User: The target is arsenate reductase (glutaredoxin): MSYIYYHNPRCRKSRETLEFLKEKGVEPELFFYLKTPPSFSELKEVIEKLGIKPLELIRKNEKIYKEQFKGKDFTDDQWIEIMVENPKLIERPILITEEKAVIGRPKENVLELI

The starting design is a 73-residue minibinder: QSFYEAVFELFLEMAIELLAENGIHYSPNDEKYVRDTREDYNIFLAEYGNIIGKMSDKQLKKLIMEFLVEMLY

Here is the predicted structure of the unmutated complex.
């Protein structure tokens, strides 16, 4: 079973959900998306696994969202491009398997995949 | 009390105030919350511990608030 985990060590919830996974015996491969952003195709695949619209993955409390992107009518692919170029916008954590993904807030959401 | 402990007390106070503004209330005597906040503070110090001693109070509060927003939300 292969797991990938979009991790931000600054984020309390990202750390807590990772510890929860470890308590359940799951050690995912950590992906530090702020240091090495995903490609467009990688992020699009993650969003398809999540089963959501790209705009739903965006952290709307971010200053750059409010100042540059809020209220604008972008396509789904354009929102994905915006997140690739501005990875702070990507909601975290995300647990990803071969077929599905889940946003790990609250931490119990990861139980759907493990 | 070291400088870093004084900054922790400010960090904790600002975290409690920020959450309270959003309807979430913690006591500074909540041992689990204080312990969890100490873990967050250690991450803050790993990034900024070498420069915060040179900041004005205003600069320090701004930096702490920006960090807390990213960390808690």
């Amino acid at each position: 079973m292969s797991y990938i985990y979009y991790h931000n060590p600054r984020c309390r919830k990202s750390r807590e959900t990772l510890e929860f996974l470890k308590e359940k015996g799951v050690e995912p491969e950590l992906f530090f998306y702020l240091k090495t952003p995903p490609s467009f195709s990688e992020l699009k695949e993650v969003i398809e696994k999540l089963g959501i619209k790209p705009l739903e993955l965006i952290r709307k409390n971010e200053k750059i969202y409010k100042e540059q992107f809020k209220g604008k009518d972008f396509t789904d692919d354009q929102w994905i491009e915006i997140m690739v170029e501005n990875p702070k916008l990507i909601e975290r954590p995300i647990l990803i398997t071969e077929e599905k993904a889940v946003i790990g807030r609250p931490k119990e959401n990861v139980l759907e995949l493990i | 009390q070291s400088f870093y402990e004084a900054v922790f007390e400010l960090f904790l106070e600002m975290a409690i105030e920020l959450l309270a503004e959003n309807g979430i209330h913690y006591s500074p005597n909540d041992e689990k919350y204080v312990r969890d906040t100490r873990e967050d503070y250690n991450i803050f110090l790993a990034e900024y511990g070498n420069i915060i001693g040179k900041m004005s109070d205003k600069q320090l509060k701004k930096l702490i608030m920006e960090f807390l927003v990213e960390m808690l939300y």

Where do they meet?

Reply: The site includes target loop residues Asn8, Pro9, Arg10, Cys11, Leu34, Arg59, Asn61, Arg92 and Arg105, and helical residues Arg12, Lys13, Arg15, Glu16 and Lys63. The binder faces it with helices 2 and 3 and its tail. All structures and outcomes here are computed predictions, not experimental measurements.

User: What does the binder substitution I43Y do?

Reply: Ile43, in helix 2, rests against target Arg15. The design ranks about level with the start, which remains the running best. Tyrosine keeps that contact and reaches target Pro9, but binder Tyr48 loses its hydrogen bond to target Arg10, so gain and loss may cancel.

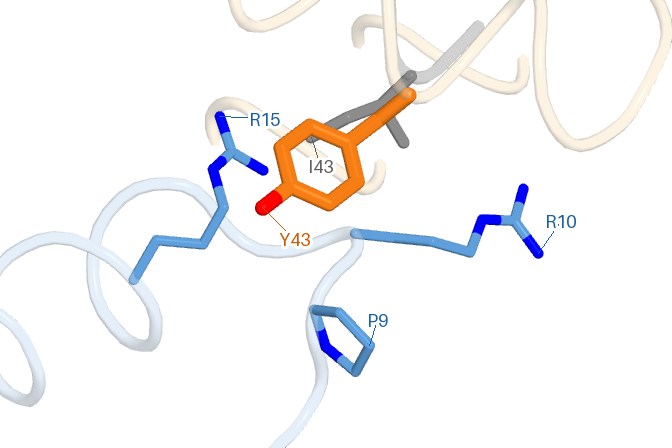
I43Y with target Pro9, Arg10 and Arg15, showing the old side chain in gray, the new in orange and target residues in blue. Only one of the repeated predictions is pictured each time, with dashes for its possible hydrogen bonds; the text goes by what most predictions agree on, which may be fewer bonds.

User: What about F67D?

Reply: Phe67, in helix 3, lies against target Arg10. This design outperforms the start in silico and becomes the running best. Asp67 forms a salt bridge with that arginine, which probably suits its positive charge better than an aromatic ring does, even though binder Tyr48 again loses its hydrogen bond.

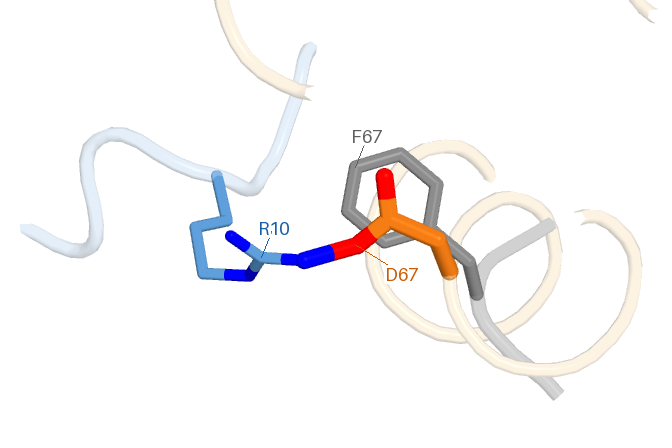
F67D beside target Arg10.

User: With Asp67 in place, how does Y73L fare?

Reply: Tyr73 ends the binder, and its backbone now hydrogen-bonds to target Arg59 and Arg92. The calculation strongly favors the substitution, so it is carried forward. Leu73 makes backbone hydrogen bonds to target Arg59 and Arg105 and nestles against Asn61. The smaller side chain may let the tail settle more closely against these loops.

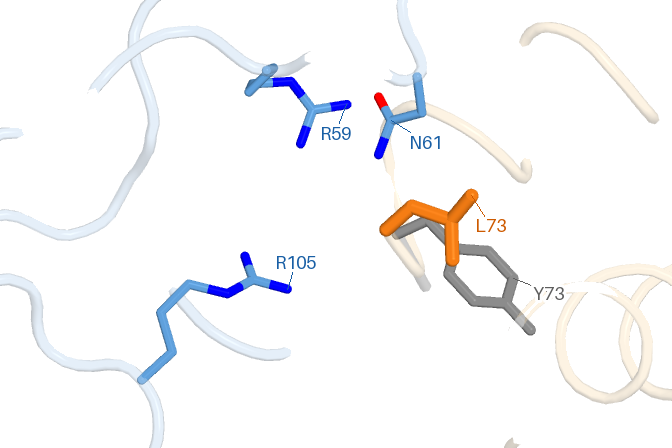
Y73L with target Arg59, Asn61 and Arg105.

User: And T37I?

Reply: Thr37, in helix 2, hydrogen-bonds to target Arg12. The design underperforms the running best in silico. Isoleucine has no hydroxyl and only grazes Arg12, while packing is lost between binder Ile43 and target Arg15, and between binder Met71 and target Arg10. A bulkier, nonpolar residue seems to disturb the fit.

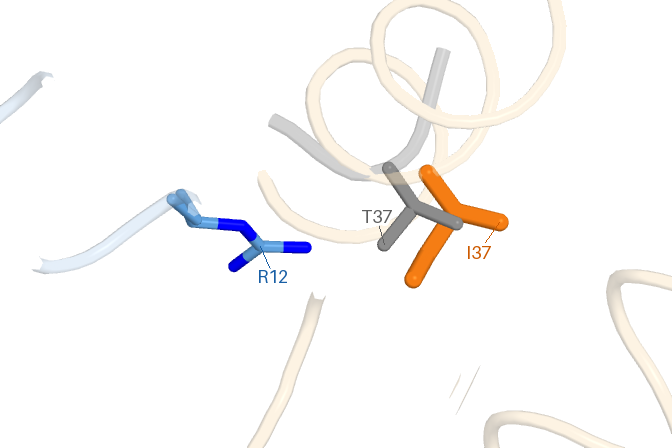
T37I beside target Arg12.

User: What happens with D40I?

Reply: Asp40, in helix 2, forms salt bridges with target Arg12 and Arg15. This substitution is heavily disfavored by the calculation. Ile40 merely brushes Arg12, and binder Thr37 loses its hydrogen bond. A new contact between binder Val69 and target Asn61 apparently cannot make up for the missing charge pairing.

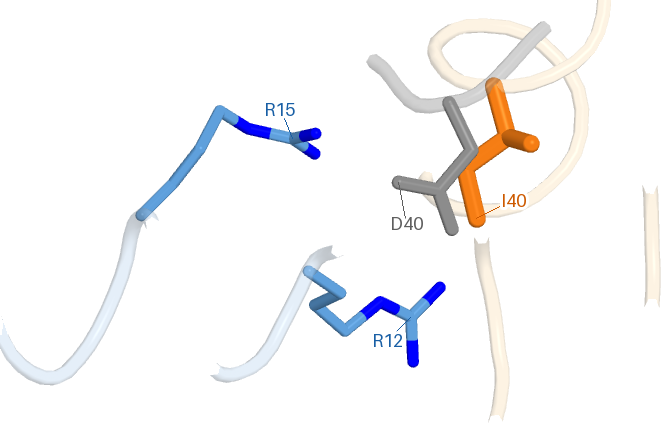
D40I with target Arg12 and Arg15.

User: And D40Q at the same position?

Reply: It replaces the same aspartate that bridges the two arginines, and the design falls far behind the running best in silico. Gln40 leans on target Arg12 and hydrogen-bonds to Arg15, while binder Thr37 and Ile43 lose contacts with them. Taken with D40I, this suggests that the position needs negative charge and that polarity alone is insufficient.

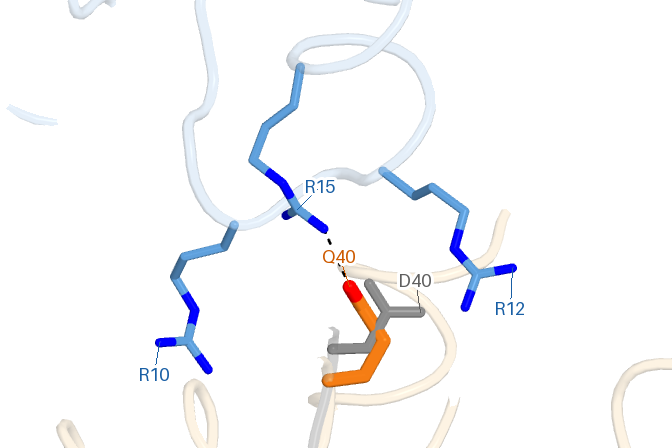
D40Q with target Arg10, Arg12 and Arg15.

User: How does E39G compare?

Reply: Glu39, in helix 2, makes a salt bridge with target Arg15. The calculation disfavors this design. Glycine has no lasting contact with the target, so the lost bridge is a likely cause, though its flexibility may also weaken the helix.

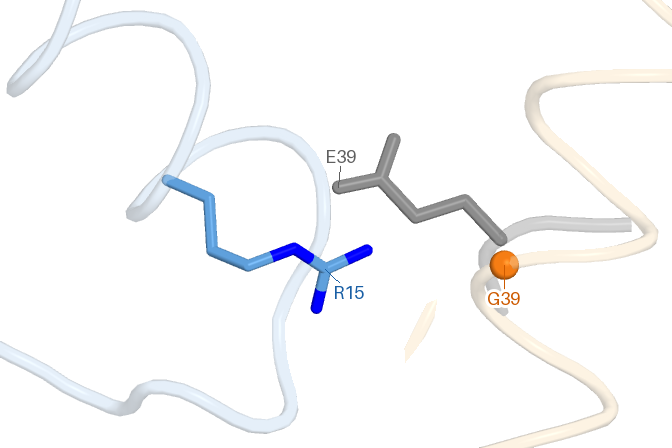
E39G beside target Arg15.

User: What does E70D do?

Reply: Glu70, in helix 3, hydrogen-bonds to target Asn8, lies along Arg10 in a salt bridge, and has a backbone hydrogen bond with Arg92. The design underperforms in silico. Asp70 keeps the polar contacts and adds a salt bridge to target Arg92, but no longer packs against Arg10. The shorter side chain may fit less well despite the extra charge pair.

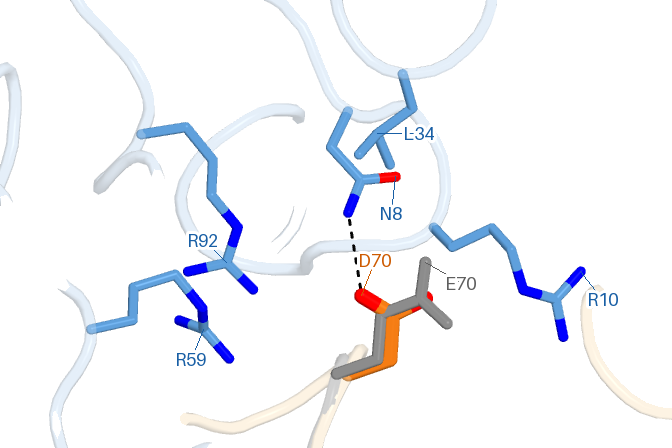
E70D with target Asn8, Arg10, Leu34, Arg59 and Arg92.

User: What about T37E?

Reply: The running best still has Thr37 hydrogen-bonded to target Arg12. Glutamate is disfavored by a wide margin. The prediction cannot place this binder reliably, so there are no contacts to explain the result. An acid near an arginine is evidently no guarantee of improvement.

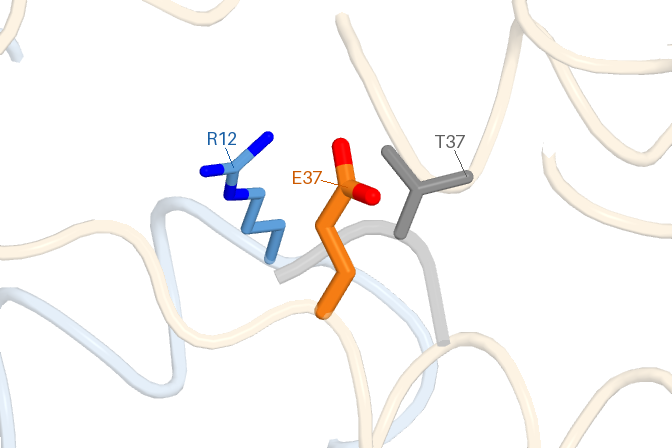
T37E with target Arg12.

User: How does Y33N fare?

Reply: Tyr33, in helix 2, makes only glancing contact with target Arg12. The design outperforms the running best in silico and replaces it. Asn33 has no persistent target contact, but Arg12 gains a hydrogen bond with binder Tyr26 and a salt bridge with binder Asp36, while losing its bond to Thr37. Removing the ring may let the arginine reach better partners.

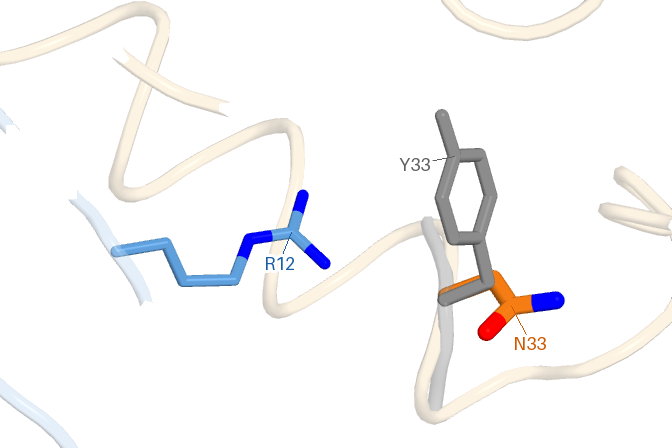
Y33N with target Arg12.

User: What does T37I do now that Asn33 is present?

Reply: Here Thr37 only skims target Arg12. The calculation again disfavors isoleucine. Its own contact is just as faint, but binder Asp36 loses its bridge to target Arg12, and binder Ile43 comes away from target Arg15. With no threonine hydrogen bond to the target at stake, bulk or nonpolar character looks the likelier problem.

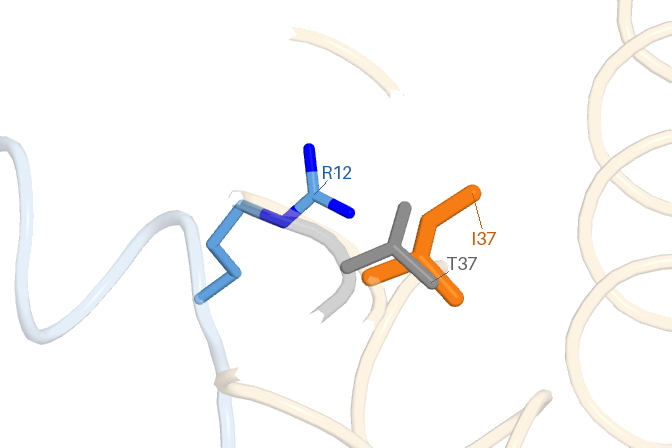
T37I shown with target Arg12.

User: And D36K?

Reply: Asp36, in helix 2, pairs with target Arg12 but sits near the similarly charged target Glu16. The calculation has no clear preference, so Asp36 stays. Lysine reverses the arrangement, bridging to Glu16 while lying against the positive Arg12. Each residue seems to balance an attraction against a repulsion.

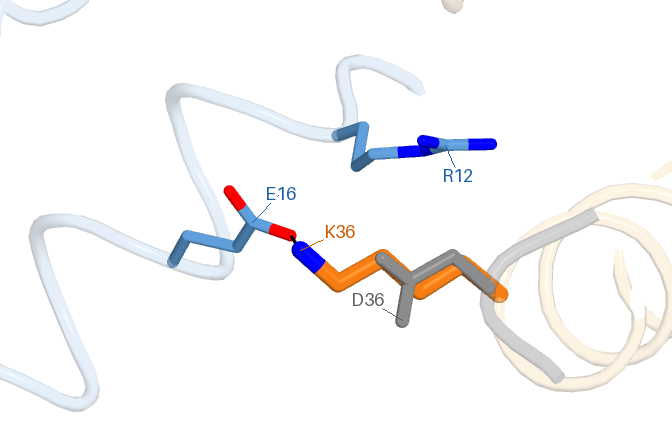
D36K with target Arg12 and Glu16.

User: What happens with Y26I?

Reply: Tyr26, in a binder loop, hydrogen-bonds to target Arg12. This design greatly underperforms in silico. Ile26 maintains no contact with the target, which suggests that tyrosine's reach and hydrogen bonding help hold that arginine.

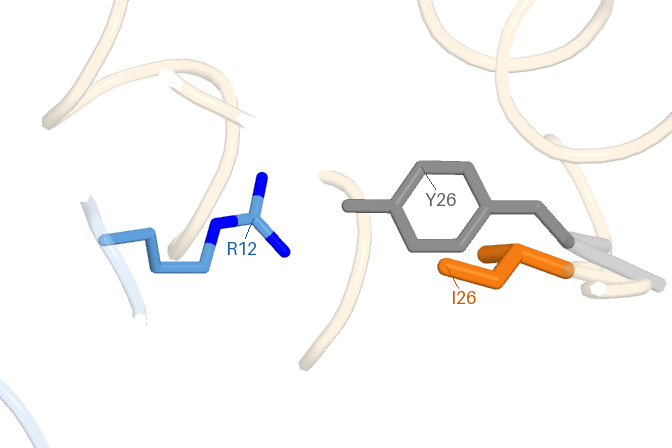
Y26I with target Arg12.

User: How about T37R?

Reply: Thr37 still has just a faint contact with target Arg12. Arginine is strongly disfavored by the calculation, and no dependable arrangement of the complex emerges. Charge repulsion is possible, but since isoleucine and glutamate also fall behind, limited room is the inference that covers all three.

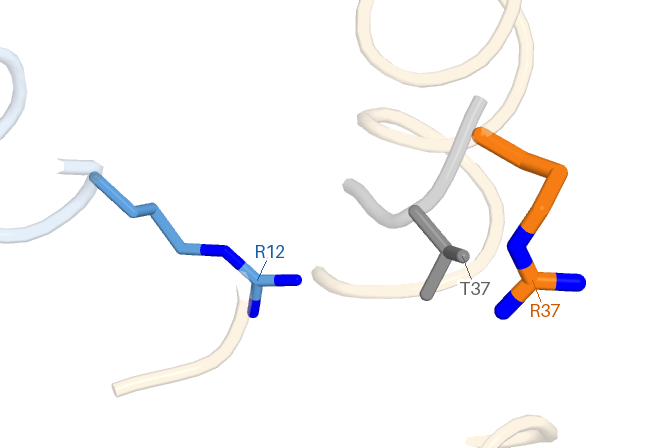
T37R laid onto the earlier design's pose, with target Arg12.

User: What does E47Q do?

Reply: Glu47, in helix 2, forms a salt bridge with target Arg10 in the starting design but hardly reaches it in the running best. The outcome is about even in silico, and Glu47 stays. Gln47 hydrogen-bonds to Arg10 and rests against it, so charge here appears dispensable, perhaps because binder Asp67 and Glu70 already pair with that arginine.

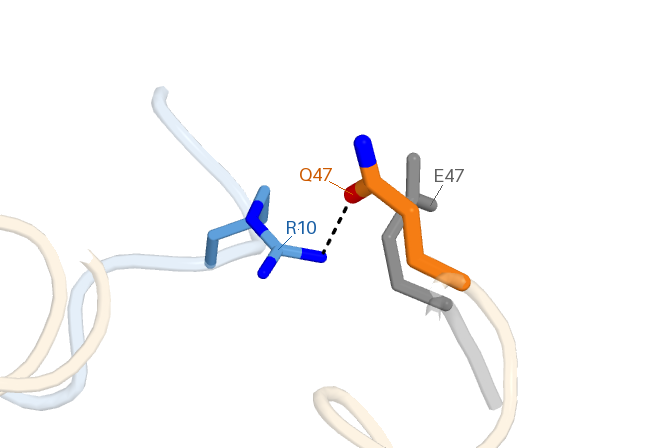
E47Q beside target Arg10.

User: And E47S?

Reply: This replaces the same glutamate at the fringe of target Arg10. The design is neither favored nor disfavored, leaving the running best unchanged. Ser47 also hydrogen-bonds to Arg10, suggesting that the position tolerates polar side chains of different lengths.

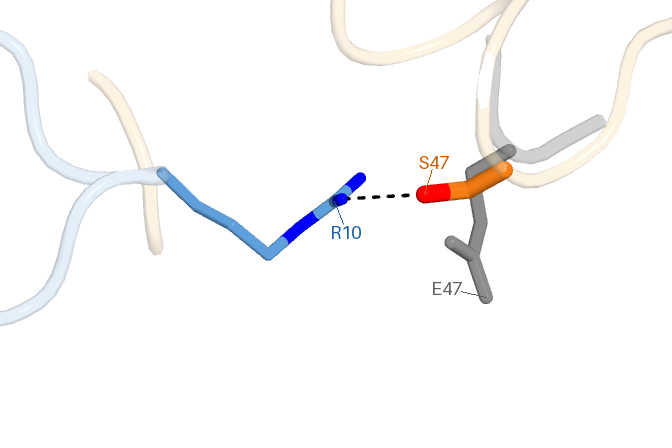
E47S beside target Arg10.

User: How does M71Y compare?

Reply: Met71, in helix 3, presses against target Arg10, and its backbone hydrogen-bonds to the backbone of target Arg12. The design underperforms by a large margin in silico. Tyr71 retains both interactions, although binder Ile43 loses its packing against Arg10. The contacts do little to explain so large a drop; a rigid ring may fit poorly where methionine can flex.

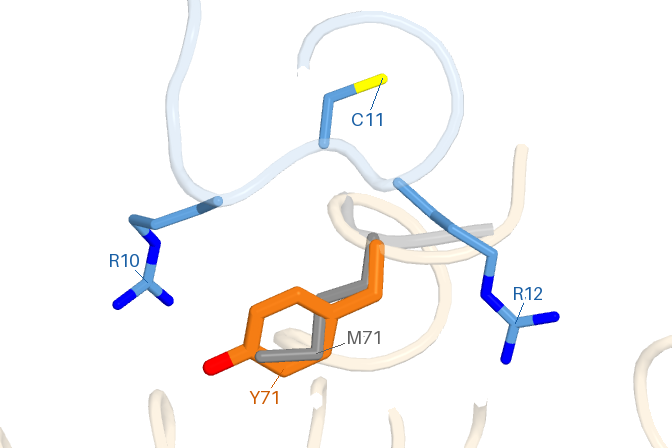
M71Y with target Arg10, Cys11 and Arg12.

User: What about E70I?

Reply: Glu70 still engages target Asn8, Arg10 and Arg92. The design roughly ties with the running best in silico and is not carried forward. Ile70 keeps only the backbone hydrogen bond to target Arg92, and binder Ile43 loses contact with target Arg10. The contacts do not explain why isoleucine is tolerated when aspartate is disfavored, but charge seems not to be decisive here.

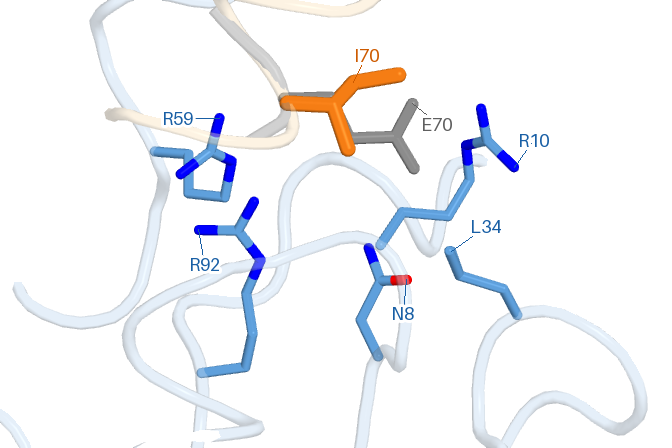
E70I with target Asn8, Arg10, Leu34, Arg59 and Arg92.

User: Which design ranks highest overall?

Reply: The one combining F67D, Y73L and Y33N, which far outperforms the start in silico and has a confidently predicted interface. Its sequence is: QSFYEAVFELFLEMAIELLAENGIHYSPNDEKNVRDTREDYNIFLAEYGNIIGKMSDKQLKKLIMEDLVEMLL

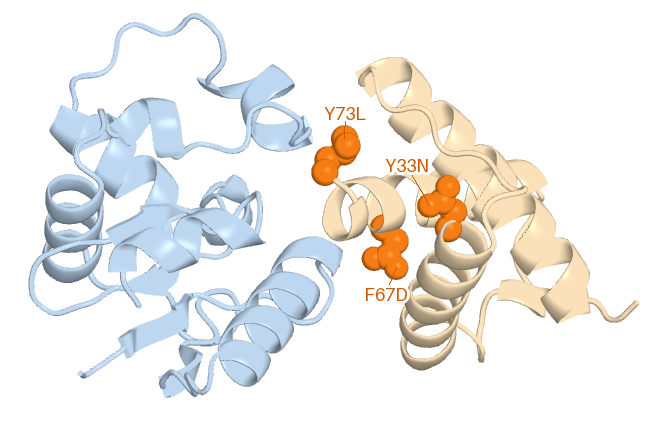
The whole final complex, with the target in pale blue, the binder in pale orange and side chains that differ from the start as orange spheres.

User: What does this target want from a binder?

Reply: The predictions favor well-placed partners for target Arg10, Arg12 and Arg15. On the binder, that means acidic Asp40 between Arg12 and Arg15, Glu39 beside Arg15 and Asp67 beside Arg10, with Tyr26 hydrogen-bonding to Arg12. They also prefer flexible methionine at binder position 71, leucine at 73 and the small, polar asparagine at 33, each over tyrosine.

Binder positions 36, 43 and 47 tolerate the substitutions tried, and position 70 accepts glutamate or isoleucine. The predictions argue against neutralizing Asp40, putting glycine at 39 or isoleucine at 26, shortening Glu70 to aspartate, or replacing Thr37 with a larger residue, whether acidic, basic or nonpolar.